# Fitting a helical minibinder to the regulator IscR

The only tryptophan in IscR, an HTH-type transcriptional regulator from Synergistota, sits on a long helix that lines the site examined here. The starting binder, 63 residues long, laid two helices against this surface. All structures and binding outcomes below came from computational prediction, not from experiment.

Target sequence: MVAIRLSTKTRYGLRALLYMADRYDGERAIPIGEISREQGVSEKYLEQLFLILRRNGLVRSVRGAQGGYLLGKPPDDTTIAEVVDALEGDIAFADCLSEGGCRNRGTCPTHELWSRLKESIDDILEDTTLADLLGERTETDSTGDAPRGCPAR

Starting binder: SRREEREERLERVKERMREQFKKLREEARENGFSEEIIEEVEEMEEEFEDFLEDIFEAVRERQ

Predicted complex (target, then binder):
């Protein structure tokens, strides 16, 4: 049996992304030193995380002496599933779901059980966005009029 | 408040998770899976709940 564990990598990646999401305006990059200081994580470690996140489209980098990172897409369009998939890779809850897994896949009823378990977890993670975790935008964004009095910062 | 909204959402996500895992356990029993397998599903449910709590804790009192 495998266990679901939030790796240190995923934990800090989520914290960094949530910090950026809380300050998201679609344009301004946040210097890596600010993120490092605010999250208590070394710049070197953040660079490793951001390499992975950038490769998966979750952040973008900006060049220059005051360069930094910004979210690759809006917080209400960035799911927890995308973050976990990027940082954990393919999460397998049982050996038979992973590459090189169970030899009895075609005749093993537990394969179906584990597949459905994974689907349930994936559905929950796909339904949760960075904006949902921040909690400020879930109330009335679907109204027919264009909101203007909601400055991000 | 934002803290109350986050806590409500966490609780709703956990309730949805519990409902889905309960259905999986019930179906597994109906299909003749052993209690050992059912216990593994329960263990995964507990670990996933801890995982969700860790995710929501990442928004700790910064705002």
């Amino acid at each position: 049996m495998v266990a679901i564990r939030l790796s240190t990598k995923t934990r800090y990646g989520l914290r960094a992304l949530l910090y950026m999401a809380d300050r998201y305006d679609g344009e301004r990059a946040i210097p890596i030193g600010e993120i490092s200081r605010e999250q208590g994580v070394s710049e070197k470690y953040l660079e490793q995380l951001f390499l992975i996140l950038r490769r998966n489209g979750l952040v973008r980098s900006v060049r220059g002496a005051q360069g930094g990172y910004l979210l690759g897409k809006p917080p209400d369009d960035t799911t927890i599933a995308e973050v976990v998939d990027a940082l954990e890779g393919d999460i397998a809850f049982a050996d038979c779901l992973s590459e090189g897994g169970c030899r009895n896949r075609g005749t093993c009823p537990t394969h179906e059980l584990w597949s459905r378990l994974k689907e349930s977890i994936d559905d929950i993670l796909e339904d949760t966005t960075l904006a949902d975790l921040l909690g400020e935008r879930t109330e009335t964004d679907s109204t027919g009029d264009a909101p203007r009095g909601c400055p991000a910062r | 408040s934002r803290r109350e909204e986050r806590e409500e959402r966490l609780e709703r996500v956990k309730e949805r998770m519990r409902e889905q895992f309960k259905k999986l356990r019930e179906e597994a029993r109906e299909n003749g899976f052993s209690e050992e397998i059912i216990e593994e599903v329960e263990e995964m449910e507990e670990e996933f709940e801890d995982f969700l709590e860790d995710i929501f804790e990442a928004v700790r009192e910064r705002q």

In the starting model, the binder's F21, L24, M44 and F48 covered a hydrophobic stripe made of the target's W114, L117, I121, I124 and L125, with salt bridges along the edges. Each round altered the best design so far, called the reference. Substitutions always refer to the binder, and the residues they contact belong to the target.

## Round 1: V13L+L24F+I55Y+V59L

This set ranked lower than the starting design. Y55 hydrogen-bonded to the backbone of the target's L133 but gave up L14, while L59 kept none of the valine's steady contacts with L18, L133 and L134. F24 traded R116 for L113 and W114. Enlarging four side chains at once may have crowded the fit.

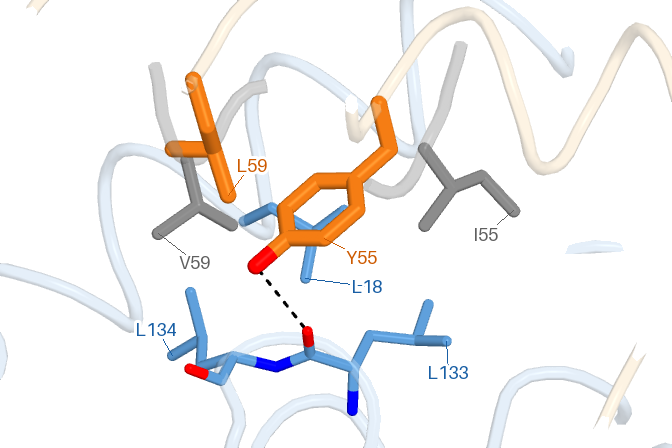
I55Y and V59L near the target's L18, L133 and L134, with the old binder laid onto the new pose; old side chains are gray, new ones orange and target residues blue. The close-ups each come from a single predicted structure, whose polar contacts are dashed; a bond that most other predictions lack is treated as absent in the text.

## Round 2: Q20P+E40D+F56L+V59I

The variant ranked level with the reference. Proline lost the glutamine's hydrogen bond to the target's S120 but reached I124, and D40 settled against W114. L56 let go of L133, whereas I59 kept only that partner. Gains and losses may have cancelled.

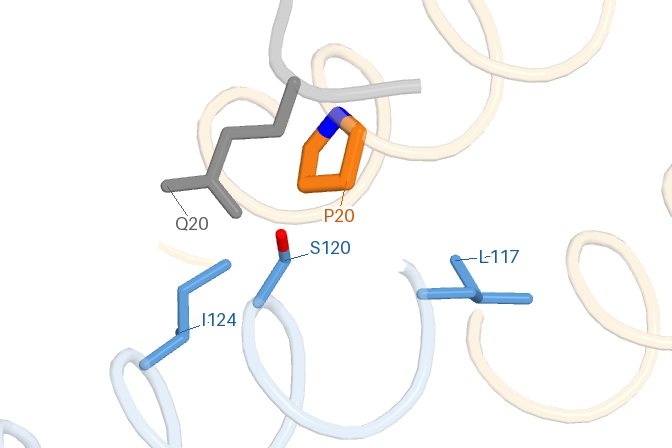
Q20P beside the target's L117, S120 and I124.

## Round 3: R16H

R16H left the ranking essentially unchanged. The arginine's salt bridge with the target's D127 gave way to a histidine resting on I124, suggesting that this ion pair was replaceable.

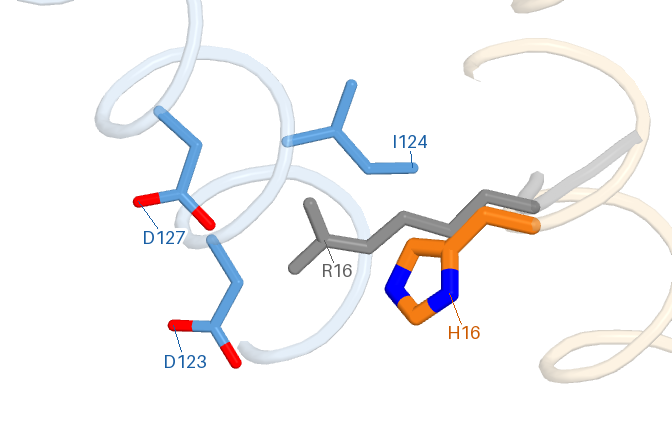
R16H with the target's D123, I124 and D127.

## Round 4: F33A+E47D+F48D+D54E

These substitutions scored far below the reference, and the model could no longer place the binder with confidence. F33 had covered the target's P109, T110 and L113, and F48 had covered I121, I124 and L125. Removing both rings and offering a carboxylate to a greasy patch is a plausible cause, though D54's salt bridge to R11 may also have suffered.

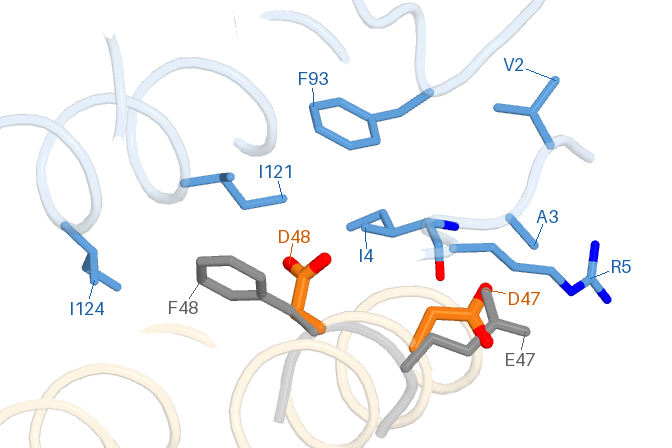
F48D and E47D, laid onto the earlier design's pose, near the target's I4, R5, F93, I121 and I124.

## Round 5: R62A

R62A ranked far better and became the reference. The arginine had held its positive charge close to the target's R23, whereas alanine tucked against L18. Relief of that repulsion, together with a side chain small enough for the space, probably explains the gain, which came despite the loss of the salt bridge from the binder's R9 to the target's D132.

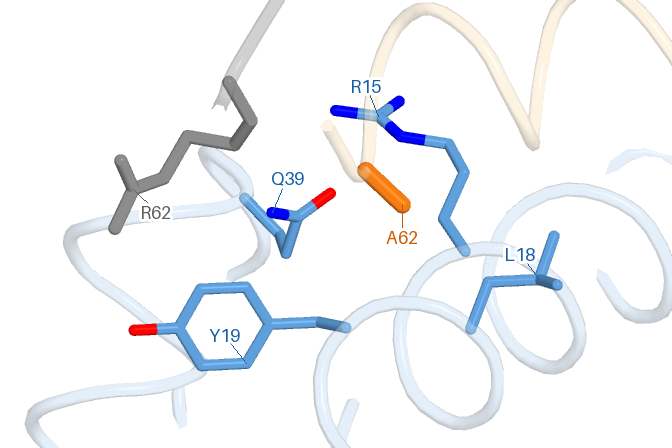
R62A near the target's R15, L18, Y19 and Q39, with the old binder laid onto the new pose.

## Round 6: R16L+Q20F+A62W+Q63R

This combination ranked far worse. W62 spread over the target's R15, L18, Y19, D22 and L134, but R63 lost the glutamine's hydrogen bond to the L134 backbone, and L16 abandoned I124 and D127. The binder's I55 also came off the target's L14, so the indole may have levered the second helix out of position.

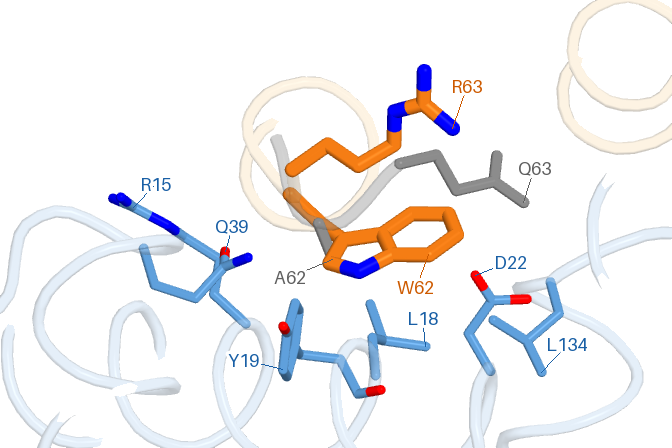
A62W and Q63R among the target's R15, L18, Y19, D22 and L134.

## Round 7: M17R+F21Y+A58L+A62L

The result scored far below the reference. Both new leucines extended their contacts, L58 to the target's R11 and L62 to Y19, and R17 still lay against I124. Y21, however, lost the phenylalanine's hold on L117 and I121. A hydroxyl in that nonpolar spot may have been costly, as may the extra bulk at 62.

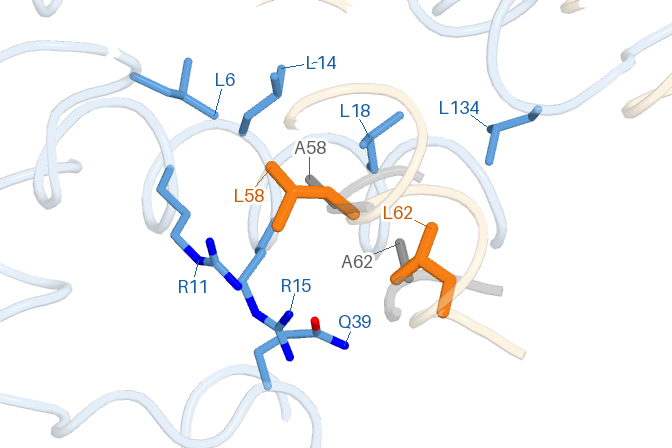
A62L and A58L facing the target's R11, L14, R15 and L18.

## Round 8: Q20R+E27F+M44I+E47Q

Together these ranked higher and were carried forward. R20 formed a salt bridge with the target's D123, while F27 exchanged a salt bridge to R116 for broad contact with E112, L113 and R116. I44 stayed on M1, F93 and L117, and Q47 added M1 to its contact with A3. The new ion pair and the aromatic cover both look useful, but neither was tested alone.

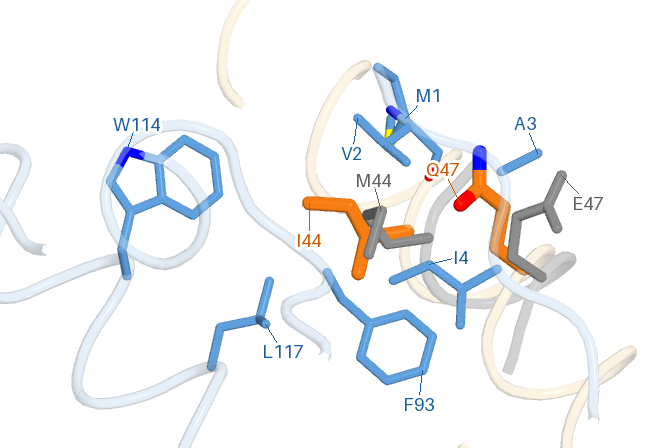
M44I and E47Q near the target's M1, A3, I4, F93 and L117.

## Round 9: M17V+F51Y+A58L+V59G

This set scored above the reference and replaced it. L58 reached beyond the target's L14 to R11 and R15, whose long aliphatic stems can cradle a leucine, and V17 retained I124. Y51 kept I4, R5 and L6 but shed V84, I91 and F93, and G59 only grazed the valine's former partners. With so much given up, the contacts do not readily explain the gain. A58L had also appeared in round 7, so it could evidently accompany either outcome.

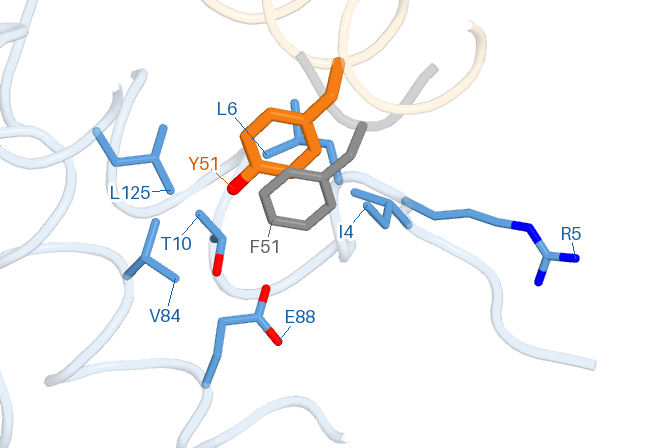
F51Y beside the target's I4, R5, L6 and V84.

## Round 10: V41A+F48Y+F56W+L58S

The variant ranked far lower. A41 withdrew from the target's W114, and S58 kept only L14. Y48 gained a hydrogen bond to the I121 backbone but lost I4, I124 and L125, while W56 merely preserved the old contacts. Hydrophobic packing thinned at three places, which one hydrogen bond seemingly could not repay.

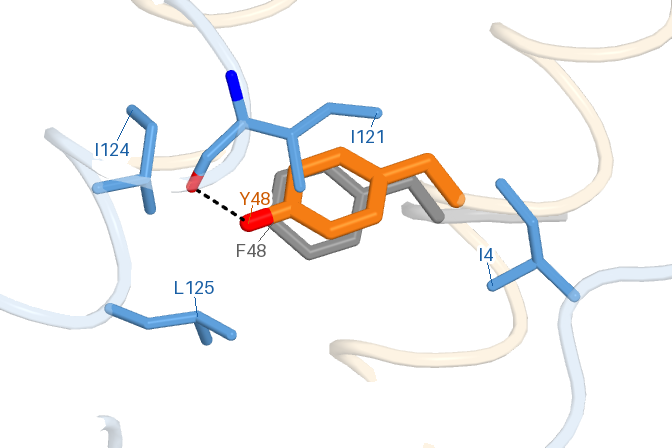
F48Y with the target's I4, I121, I124 and L125.

## Round 11: R9Q

R9Q neither raised nor lowered the ranking appreciably. Glutamine still leaned on the target's D132 without forming the salt bridge, so the charge there apparently contributed little.

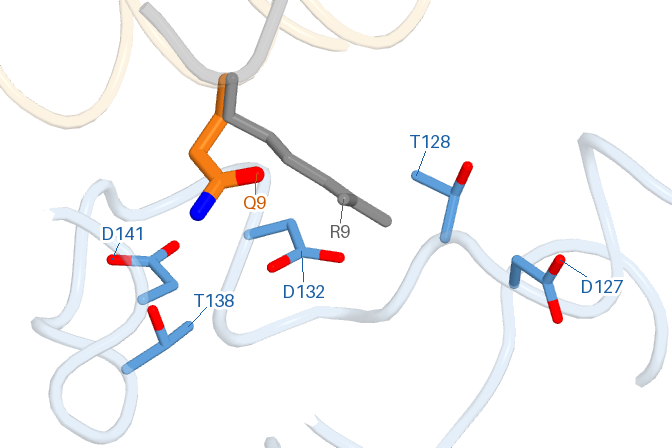
R9Q near the target's D127, T128 and D132.

## Round 12: N31R+F33L+Y51F+L58I

These four ranked on a par with the reference. R31, replacing an asparagine with no steady partner, paired with the target's E112. L33 retained P109 and L113 but lost T110, F51 matched the tyrosine's contacts, and I58 added L18. The hydrophobic exchanges were conservative, which may be why so little changed.

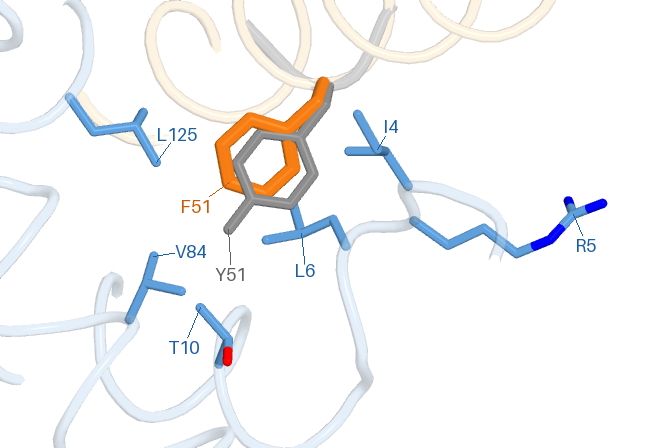
Y51F against the target's I4, R5 and L6.

## Round 13: R20K+L24G+F27E+F48Y

The design scored below the reference. K20 lost the salt bridge to the target's D123, G24 largely vacated the leucine's place on R116 and L117, and E27 regained the R116 salt bridge at the expense of E112 and L113. As in round 10, Y48 lost I124 and L125. Reduced cover of the long helix seems the likeliest explanation.

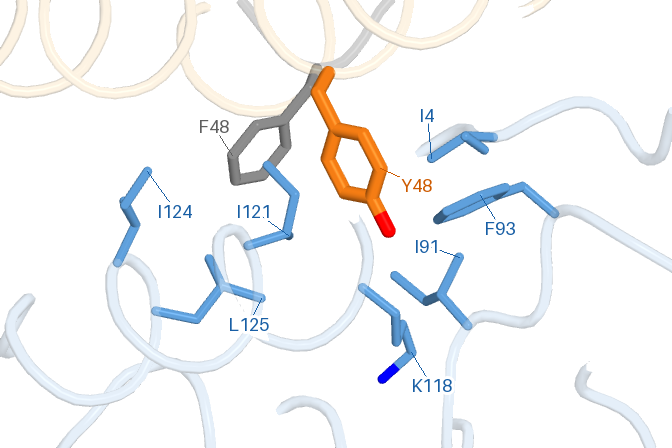
F48Y among the target's I4, F93, I121, I124 and L125.

## Round 14: E5P+V17D+I44R+Y51L

This group ranked worse. R44 hydrogen-bonded to the backbone of the target's V2 but left W114, D17 nearly lost touch with I124, and L51 no longer reached I4. Two charges had replaced hydrophobic side chains at the interface, probably a poor trade, and P5 may have disturbed the first helix.

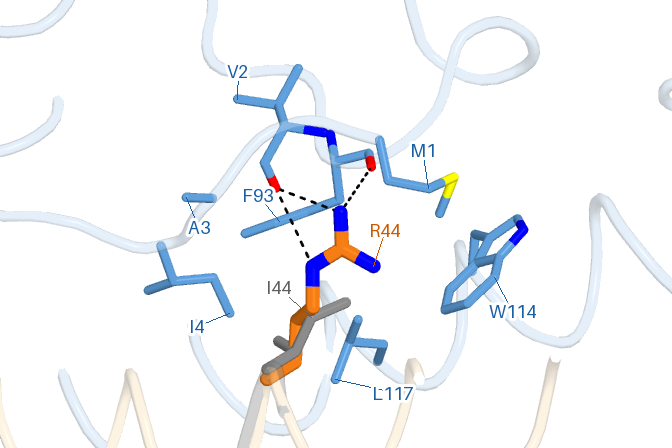
I44R near the target's M1, V2, I4, W114 and L117.

## Round 15: R2P+R16Q+F33H+E42N

The ranking stayed about where it was. H33 kept the phenylalanine's contacts with the target's P109, T110 and L113 and added a hydrogen bond to the P109 backbone. P2 left R137, and position 42 had no steady partner before or after. Q16 dropped the D127 salt bridge, which again looked dispensable.

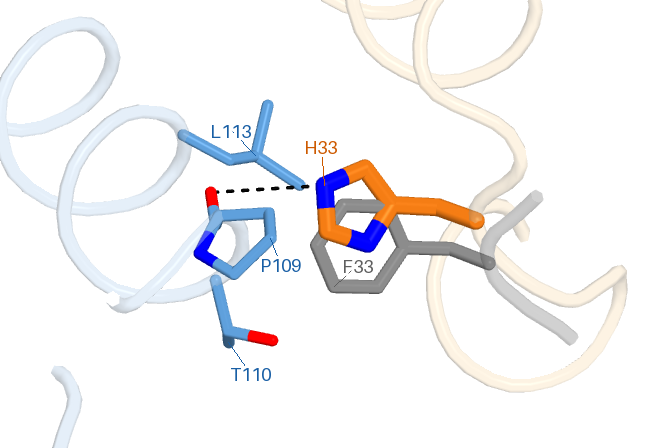
F33H over the target's P109, T110 and L113.

## Round 16: F21M+A28R+N31G+Y51F

These substitutions ranked lower than the reference. M21 held the target's L117 but lost I121, and R28 made only glancing contact with L113, where alanine had fitted. G31 stayed clear of the target. F51 kept the tyrosine's contacts and had been tolerated in round 12, so the other three are the likelier causes.

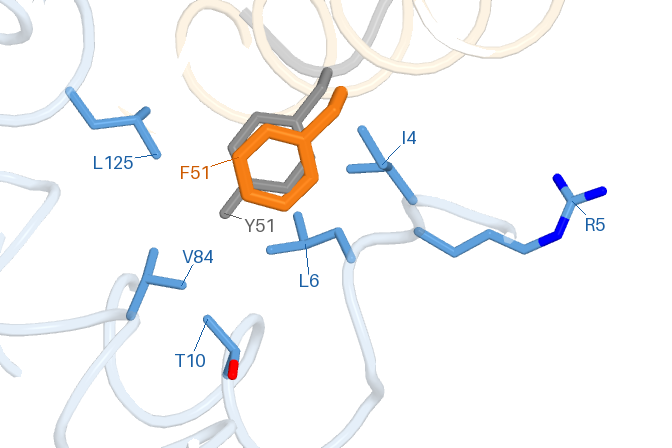
Y51F next to the target's I4, R5, L6 and T10.

## The resulting design

The round 9 design was the best overall. It carried M17V+Q20R+E27F+M44I+E47Q+F51Y+A58L+V59G+R62A, ranked far above the start and had a confidently predicted interface.

Final binder: SRREEREERLERVKERVRERFKKLREFARENGFSEEIIEEVEEIEEQFEDYLEDIFELGREAQ

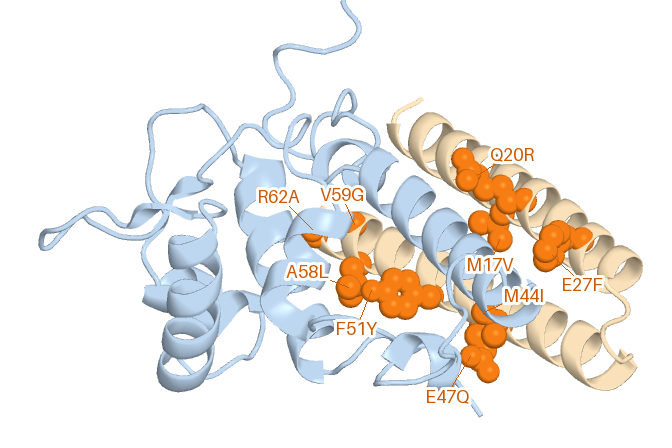
The final complex, with the target in pale blue, the binder in pale orange and side chains that differ from the start as orange spheres.

## What this target wants

The predictions favor continuous nonpolar cover of the target's helix from L113 to L125, supplied by the binder's F21, L24, F27, F33, V41, I44 and F48. Phenylalanine looked best suited to 21 and 48, while 33 accepted leucine or histidine. The second helix completed the interface with an aromatic ring at 51 against the target's I4 to L6, and hydrophobic side chains at 55, 56 and 58 around L14 and L133. Among polar contacts, the favored design paired the binder's R20 and D54 with the target's D123 and R11, whereas the salt bridges from positions 9 and 16 appeared optional.

The clearest predicted preference was for alanine over arginine at 62, beside the target's L18 and R23. The models argue against positive charge or bulk there, against hydroxyls at 21 and 48, against charges at 17, 44 and 48, and against shrinking 24 or 41. Apart from the arginine at 62, these warnings come from combined substitutions, so the blame for any one position remains an inference.